We began with a nanobody modelled against the ferric uptake regulation protein, a bacterial metal-sensing regulator of transcription. It sat on a patch of helices and loops toward the target's amino terminus. Every structure and every effect on binding here was computed, and none was measured.

The target sequence was: MINFIEILKEHKIAPSLQRIKILEYLHNYKTHPTADMIYKALIDEIPTLSKTTVYNTLKTFVEKGILAELSLFENEVRYEYNTEPHIHFKCVNCGKIFDISASYECLKNKDVDGHKVLEHHINLKGICKNCRKKER

The starting nanobody was: QVQLQESGGGLVQAGGSLRLSCAASGSIPDNYLMGWYRQAPGKQRELVAAIDSDGYTGYANSVKGRFTISRDNAANTVYLQMNSLKPEDTAVYYCNVLEWDPDEEWEDYWGQGTQVTVSS

In silico complex, binder last:
Amino acid sequence: MINFIEILKEHKIAPSLQRIKILEYLHNYKTHPTADMIYKALIDEIPTLSKTTVYNTLKTFVEKGILAELSLFENEVRYEYNTEPHIHFKCVNCGKIFDISASYECLKNKDVDGHKVLEHHINLKGICKNCRKKER
Amino acid sequence: QVQLQESGGGLVQAGGSLRLSCAASGSIPDNYLMGWYRQAPGKQRELVAAIDSDGYTGYANSVKGRFTISRDNAANTVYLQMNSLKPEDTAVYYCNVLEWDPDEEWEDYWGQGTQVTVSS
């Protein structure tokens, strides 16, 4: 079992219960949530939780290296506990983001047309398998 | 400075109940997390239940629905009501207070522990 209190202390973050609950949510749910999704998921359990607290907590978690901030799609910031590189797929019908385990050889290129490559991001848009079943 | 005194441990039959108490002395700041940890022989210490300065509670999945943490602010005492006890609840139970200031500097305080033994 992961001790979220110890994770926060290791990253030099005071482990308030609100911070623990936000971290636990992101650890348990790999849905790439927005700050608003996290707020909505936790407000019934923590009625004093504010949107400002959620945004500031997520910012701190990114600055301290616990979370990755995903600005993969226009007008939307998503958050992810696992910082390992992978491919993201967004369903344009349901809005869900999926992790894709497929390998792309271009992710290994350090040089492209004489340019030095520092980062690779592969973001796919389409219709997910669940939505394809509903469309017929 | 915070000093913690635990009480209420003992031997109990499976299915029974115990109530642990943790009295805190000294000055308690506005920002804190108080809780109960347990450690069985050969195992790592684990968080069982916690309550913060706003009164919100959290529980380990293994004790959810059976254990209840509460606080008496007038007595600076935190309680752990343990119902439907199982042999796997056998451990030393430690009270913990974690407090911090606005600059996010924190202090940990621990009790000496109280033994809980659940016989089958």

Numbering ran sequentially along each chain, with no antibody scheme. The binder's Leu33, in CDR1, and Asp52 and Tyr56, in CDR2, gathered around target Leu17. Tyr56 also lay against target Ile46 and hydrogen-bonded to Thr48. In CDR3, Leu98 rested on the target's Lys9 and Pro15, Trp100 on its Ala14 and Ser16, and Trp106 on its Lys9 and Lys12. Salt bridges joined binder Glu104 to target Arg19, and binder Asp108 to target Lys9. Each mutant was made from the best binder so far, which we will call the parent.

Changing tyrosine 56 to lysine and leucine 98 to methionine yielded a binder predicted to grip less firmly than the parent. The old residues had covered target Leu17 and Ile46 on one side, and Lys9 and Pro15 on the other. The mutant could not be placed reliably. A charge may have suited the greasy patch at 56 poorly, but either change could have been responsible, and neither was kept.

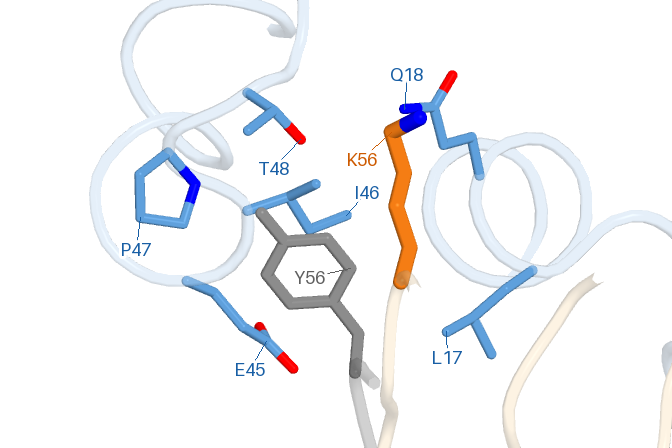
Tyrosine 56 to lysine, with the old side chain gray, the new one orange, and target residues including Leu17, Ile46 and Thr48 blue. Here and below, any dashes link polar atoms that lie close in one sampled model; the text follows the consensus of the predictions, so the two can differ.

For tryptophan 106 to aspartate, the computed verdict was detrimental. An acid might seem a natural partner for target Lys9 and Lys12, but lysines also have long hydrocarbon stems, against which a ring can lie. Losing that packing plausibly outweighed any attraction, although no dependable pose emerged to show it. The parent stayed.

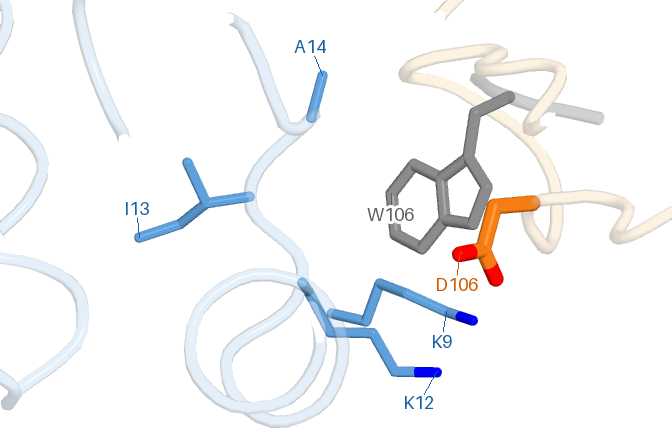
Tryptophan 106 to aspartate, beside target Lys9 and Lys12.

With tyrosine 56 to histidine, threonine 57 to methionine and glutamate 104 to aspartate, affinity was expected to stay about where it was. His56 reproduced the tyrosine's packing and hydrogen bond, Met57 only grazed target Leu17 and Lys21, and Asp104 kept the bridge to target Arg19. Asp104 also met target Ala14, and binder Leu47 reached target Ile5, but the chemistry was largely unchanged and we kept the parent.

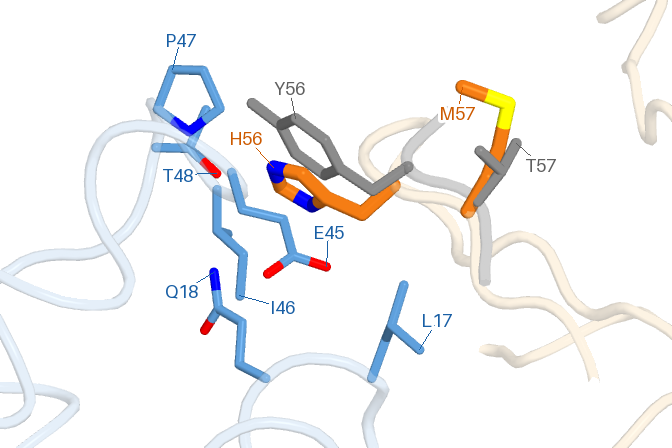
Tyrosine 56 to histidine and threonine 57 to methionine, near target Leu17, Ile46 and Thr48.

The glycine 58 to proline mutant behaved in the modelling as a compromised binder, and was dropped. The glycine had made no lasting contact and the mutant's placement was uncertain, so contacts did not explain this. Proline restricts the backbone and removes an amide hydrogen, which may have disturbed CDR2.

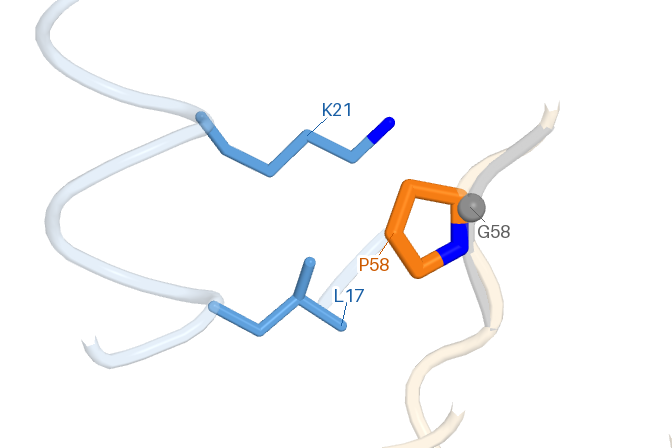
Glycine 58 to proline, laid onto the parent's pose beside target Leu17 and Lys21.

The form carrying leucine 33 to glycine, tyrosine 56 to arginine and leucine 98 to phenylalanine was predicted to hold the target less tightly. Of the side chains around target Leu17, one was removed and another became charged, while a bulkier ring replaced the leucine by target Pro15. Without a trustworthy pose we could not apportion the blame, and all three were discarded.

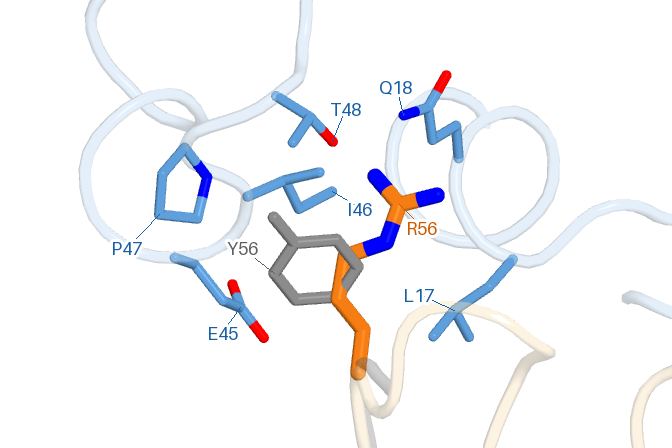
Tyrosine 56 to arginine, overlaid on the parent's pose near target Leu17, Glu45 and Ile46.

In the calculations, tyrosine 56 to isoleucine appeared to boost binding. Isoleucine kept the packing on target Leu17 and Ile46 and gave up the hydrogen bond to Thr48. Elsewhere, binder Glu46 met target Met1, and the backbone of binder Thr57 bonded to target Lys21. The old hydrogen bond was evidently dispensable, and a compact hydrophobic side chain perhaps let CDR2 settle better. This became the parent.

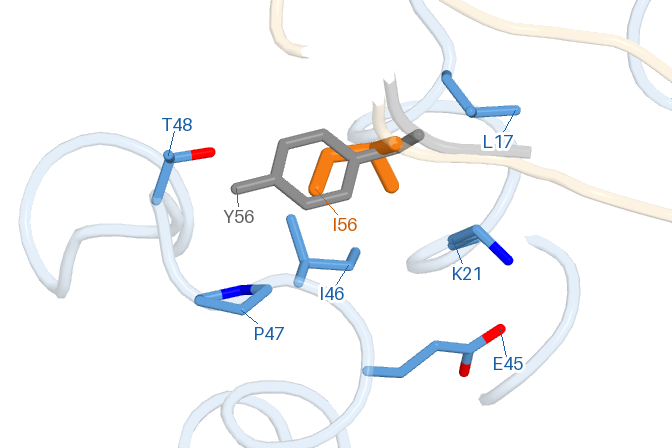
Tyrosine 56 to isoleucine, among target Leu17, Lys21, Ile46 and Thr48.

Changing leucine 98 to asparagine gave a binder with a weaker predicted grip. The leucine had rested on target Lys9 and Pro15, and its shorter, polar replacement left no convincing pose. This parent seemed to depend on that packing, so the leucine stayed.

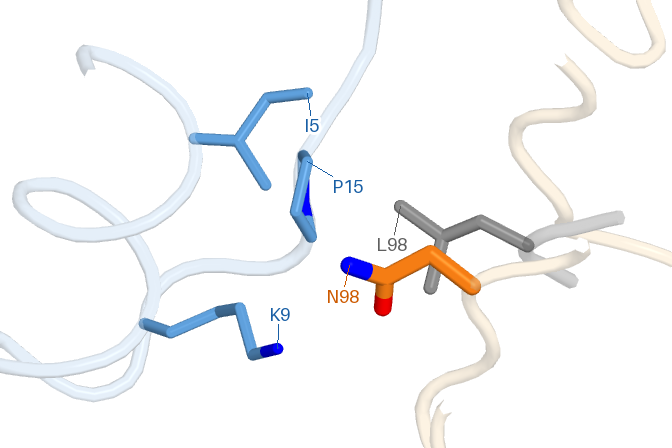
Leucine 98 to asparagine, facing target Ile5, Lys9 and Pro15.

For alanine 50 to tyrosine with leucine 98 to proline, the computed verdict was severely detrimental. Ala50 had just brushed target Leu17, where a tyrosine may not have had room. Proline may have both removed the leucine's packing and strained the base of CDR3. No reliable complex was available to test either idea, and we kept neither change.

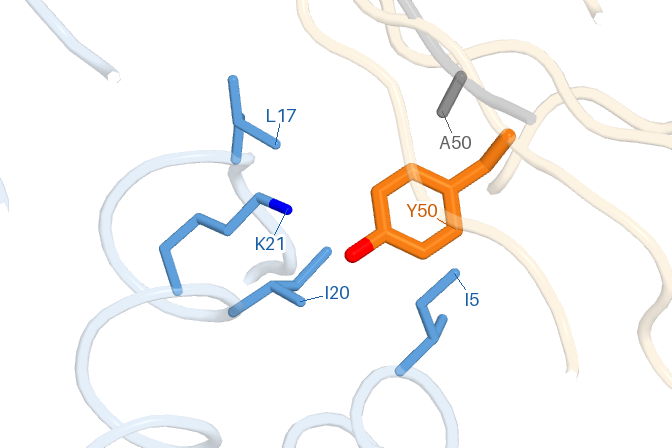
Alanine 50 to tyrosine, near target Ile5, Leu17, Ile20 and Lys21.

With aspartate 54 to glutamate, leucine 98 to isoleucine and tryptophan 100 to threonine, affinity was expected to fall sharply. Asp54 had only skimmed target Gln18 and Thr48, whereas Leu98 and Trp100 together had covered the target's loop from Ala14 to Ser16. Losing the broad ring was a plausible cause, but it was not isolated and the mutant found no clear seat. The parent stood.

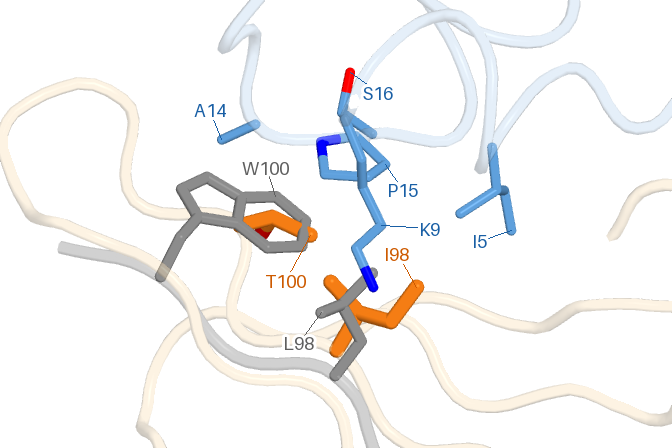
Tryptophan 100 to threonine and leucine 98 to isoleucine, by target Lys9, Ala14, Pro15 and Ser16.

The mutant combining methionine 34 to isoleucine, glycine 58 to leucine, proline 102 to glutamate and tryptophan 106 to valine behaved as an improved binder in the prediction. Leu58 now pressed on target Leu17, which the glycine had hardly reached, while positions 34 and 102 made no steady contact before or after. Val106 kept target Ala14 but let go of Lys9 and Lys12. Binder Leu98 loosened from target Lys9 and Pro15, and binder Glu46 left target Met1. Better cover of Leu17 may have outweighed these losses, though no single change could claim the gain. All four were carried forward.

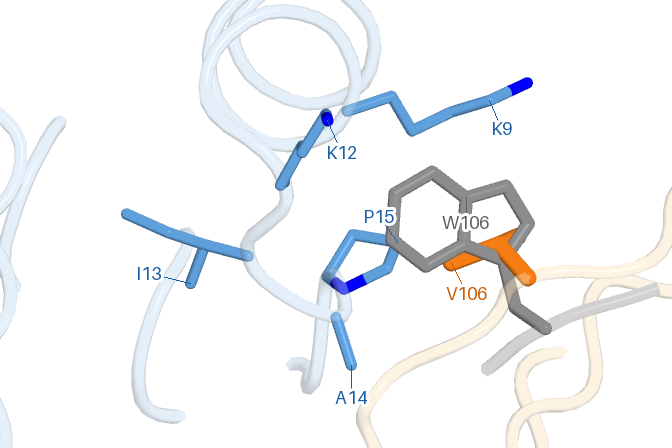
Tryptophan 106 to valine, beside target Lys9, Lys12 and Ala14.

The form with leucine 33 to phenylalanine and leucine 98 to phenylalanine was computed to grip far less tightly. Leu33 had sat against target Leu17, and Leu98 had been in light contact with target Ile5, Lys9 and Pro15. Two rigid rings may have overfilled that space, although the mutant's position remained unresolved. It was set aside.

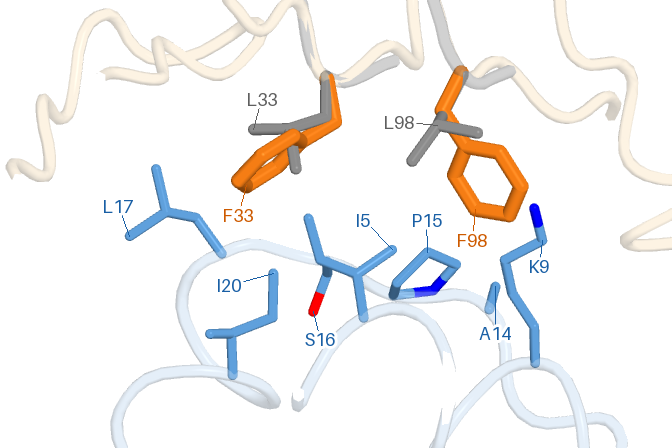
Leucine 33 to phenylalanine and leucine 98 to phenylalanine, laid onto the parent's pose near target Ile5, Pro15 and Leu17.

By the modelling, leucine 98 to alanine with tryptophan 100 to alanine appeared to compromise binding badly. Trp100 had spanned target Ala14, Pro15 and Ser16, a surface no methyl group could cover, and no credible pose remained. Since Leu98 had touched only lightly, suspicion fell on the tryptophan, but it had not been changed alone. Both original residues stayed.

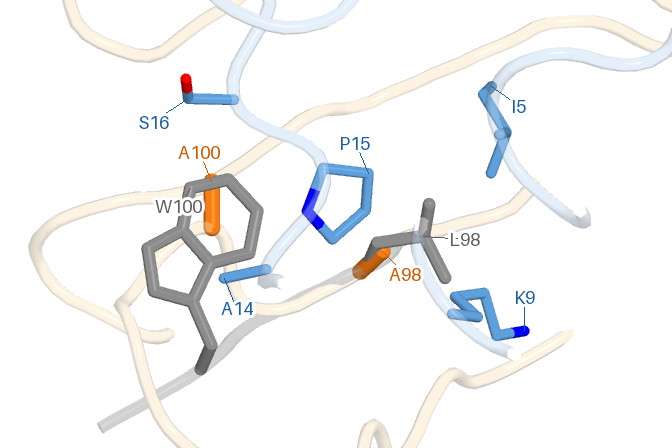
Tryptophan 100 to alanine and leucine 98 to alanine, overlaid on the parent's pose by target Ala14, Pro15 and Ser16.

Changing glutamate 104 to aspartate produced a binder predicted to grip about as firmly as the parent. The shorter acid still bridged to target Arg19, and still lay on Ala14 and bonded to its backbone. It added contact with target Ile13, while binder Leu58 slipped off target Leu17. Either acid seemed to serve, and the glutamate was retained.

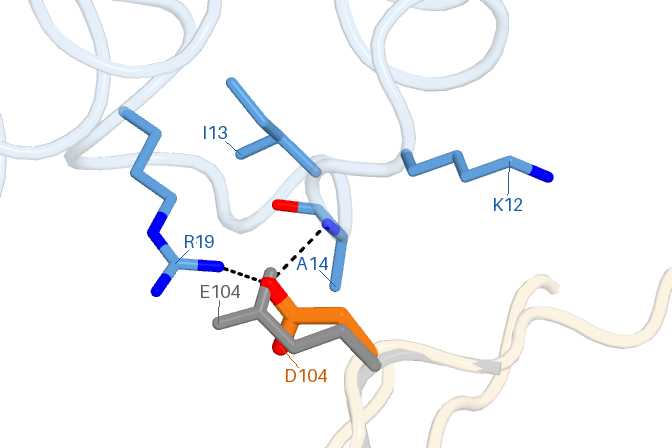
Glutamate 104 to aspartate, with target Ile13, Ala14 and Arg19.

For isoleucine 51 to asparagine with glutamate 99 to threonine, the computed verdict was beneficial. Neither old residue had held the target, and afterwards Asn51 merely grazed target Leu17, so the effect was probably indirect. Binder Ala50 now packed against Leu17, Asp52 bonded to that residue's backbone, and Ile56 reached target Gln18. In exchange, binder Thr57, Trp100 and Val106 lost their respective contacts with target Lys21, Ser16 and Ala14. CDR2 may have reseated itself, and this mutant became the parent.

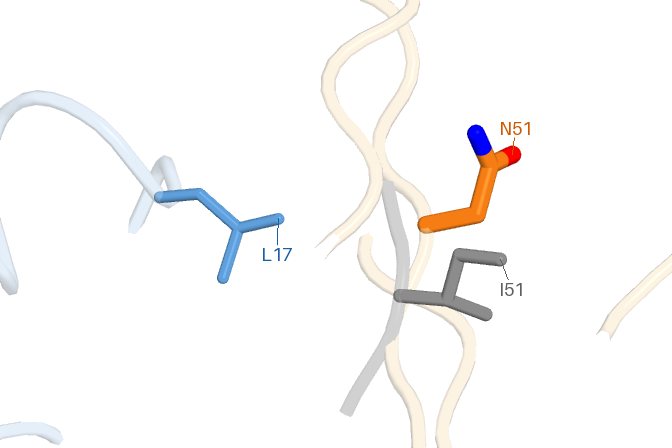
Isoleucine 51 to asparagine, near target Leu17.

With leucine 98 to asparagine on this parent, affinity was expected to stay roughly put. The leucine had by now shifted onto target Ile5. Asparagine instead hydrogen-bonded to target Lys9 and lay on Pro15, while binder Leu33 spread onto target Ile5 and Pro15, and binder Glu105 lost a salt bridge to target Lys12. Leu33 may have taken over the hydrophobic work, which would explain why a previously harmful change was now tolerated. It was not adopted.

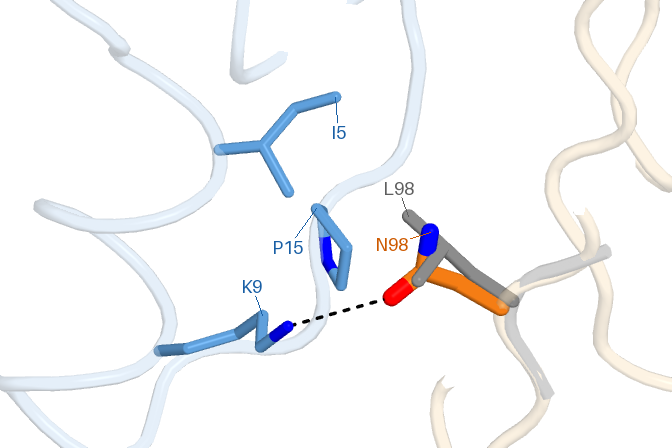
Leucine 98 to asparagine, among target Ile5, Lys9 and Pro15.

The form combining leucine 98 to asparagine, glutamate 105 to asparagine and aspartate 108 to glutamate was predicted to grip more tightly. Asn98 lay on target Pro15, binder Leu33 again gained target Ile5 and Pro15, and framework Tyr37 reached target Met1. Asn105 gave up the bridge to target Lys12. Glu108, like the aspartate, paired with target Lys9 while lying near the similarly charged Glu6. Because Asn98 alone had been neutral, the gain presumably needed at least one of the other changes, though the contacts did not say which. All three were kept.

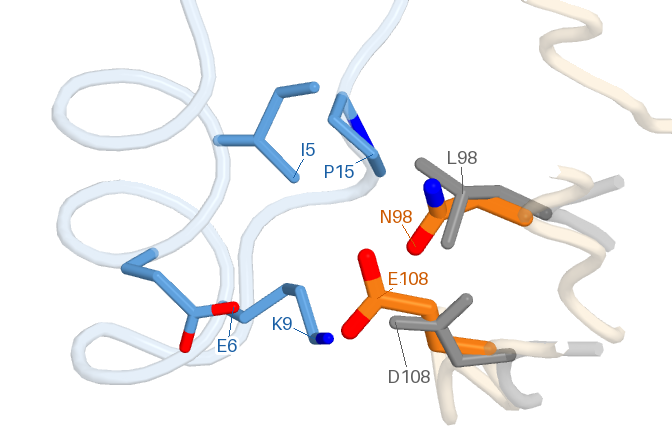
Leucine 98 to asparagine and aspartate 108 to glutamate, by target Ile5, Glu6, Lys9 and Pro15.

Changing asparagine 51 to phenylalanine, leucine 58 to tryptophan and glutamate 104 to tyrosine appeared, in the calculations, to weaken binding greatly. Tyr104 still touched target Ala14 but lost both the bond to its backbone and the bridge to Arg19. Trp58 kept target Leu17 and traded Lys21 and Glu45 for Met1, while Phe51 stayed marginal. Framework Tyr37 and Arg45 came away from the target's amino terminus, and new hydrogen bonds from binder Thr57 and Asn98 to target Lys21 and Lys9 evidently did not compensate. The missing acid was one likely contributor, and the parent was retained.

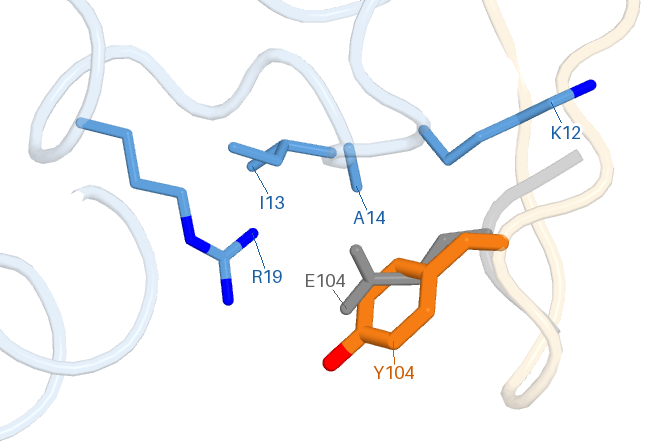
Glutamate 104 to tyrosine, beside target Ala14 and Arg19.

The best design overall was therefore the one that gained Asn98, Asn105 and Glu108, having inherited Ile34, Asn51, Ile56, Leu58, Thr99, Glu102 and Val106. It was predicted to bind far better than the start, with a confidently modelled interface.

Its sequence was: QVQLQESGGGLVQAGGSLRLSCAASGSIPDNYLIGWYRQAPGKQRELVAANDSDGITLYANSVKGRFTISRDNAANTVYLQMNSLKPEDTAVYYCNVNTWDEDENVEEYWGQGTQVTVSS

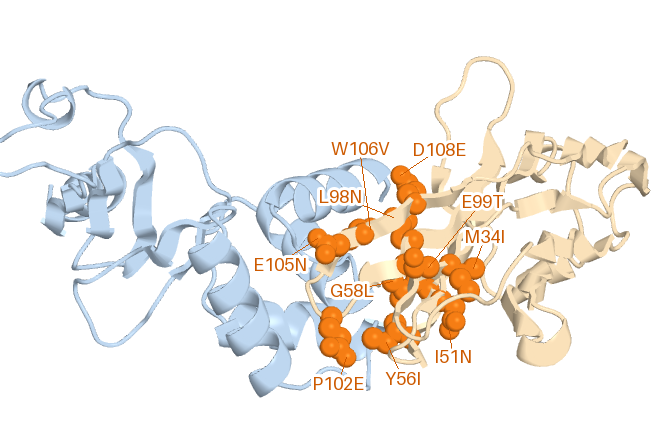
The whole final complex, with the target pale blue, the binder pale orange, and side chains that differ from the start as orange spheres.

So what did this target want? The predictions favored a close, mostly hydrophobic collar around its Leu17, built from binder Leu33, Ala50, Ile56 and Leu58, with Asp52 bonding to the target's backbone. They favored a broad ring at binder position 100 over target Ala14 and Pro15, an acid of either length at 104 for target Arg19, and an acid at 108 for target Lys9. Valine served at 106, and framework Tyr37, Arg45, Leu47 and Trp110 covered the target's Met1 and Ile2. Position 98 depended on its surroundings, accepting asparagine when Leu33 took up the neighboring packing.

The predictions went against proline at binder position 58 and aspartate at 106. Less certainly, because these changes came in groups, they also went against positive charge at 56, bulky rings at 33, 50, 58 or 98, a small residue at 100, and loss of the acid at 104.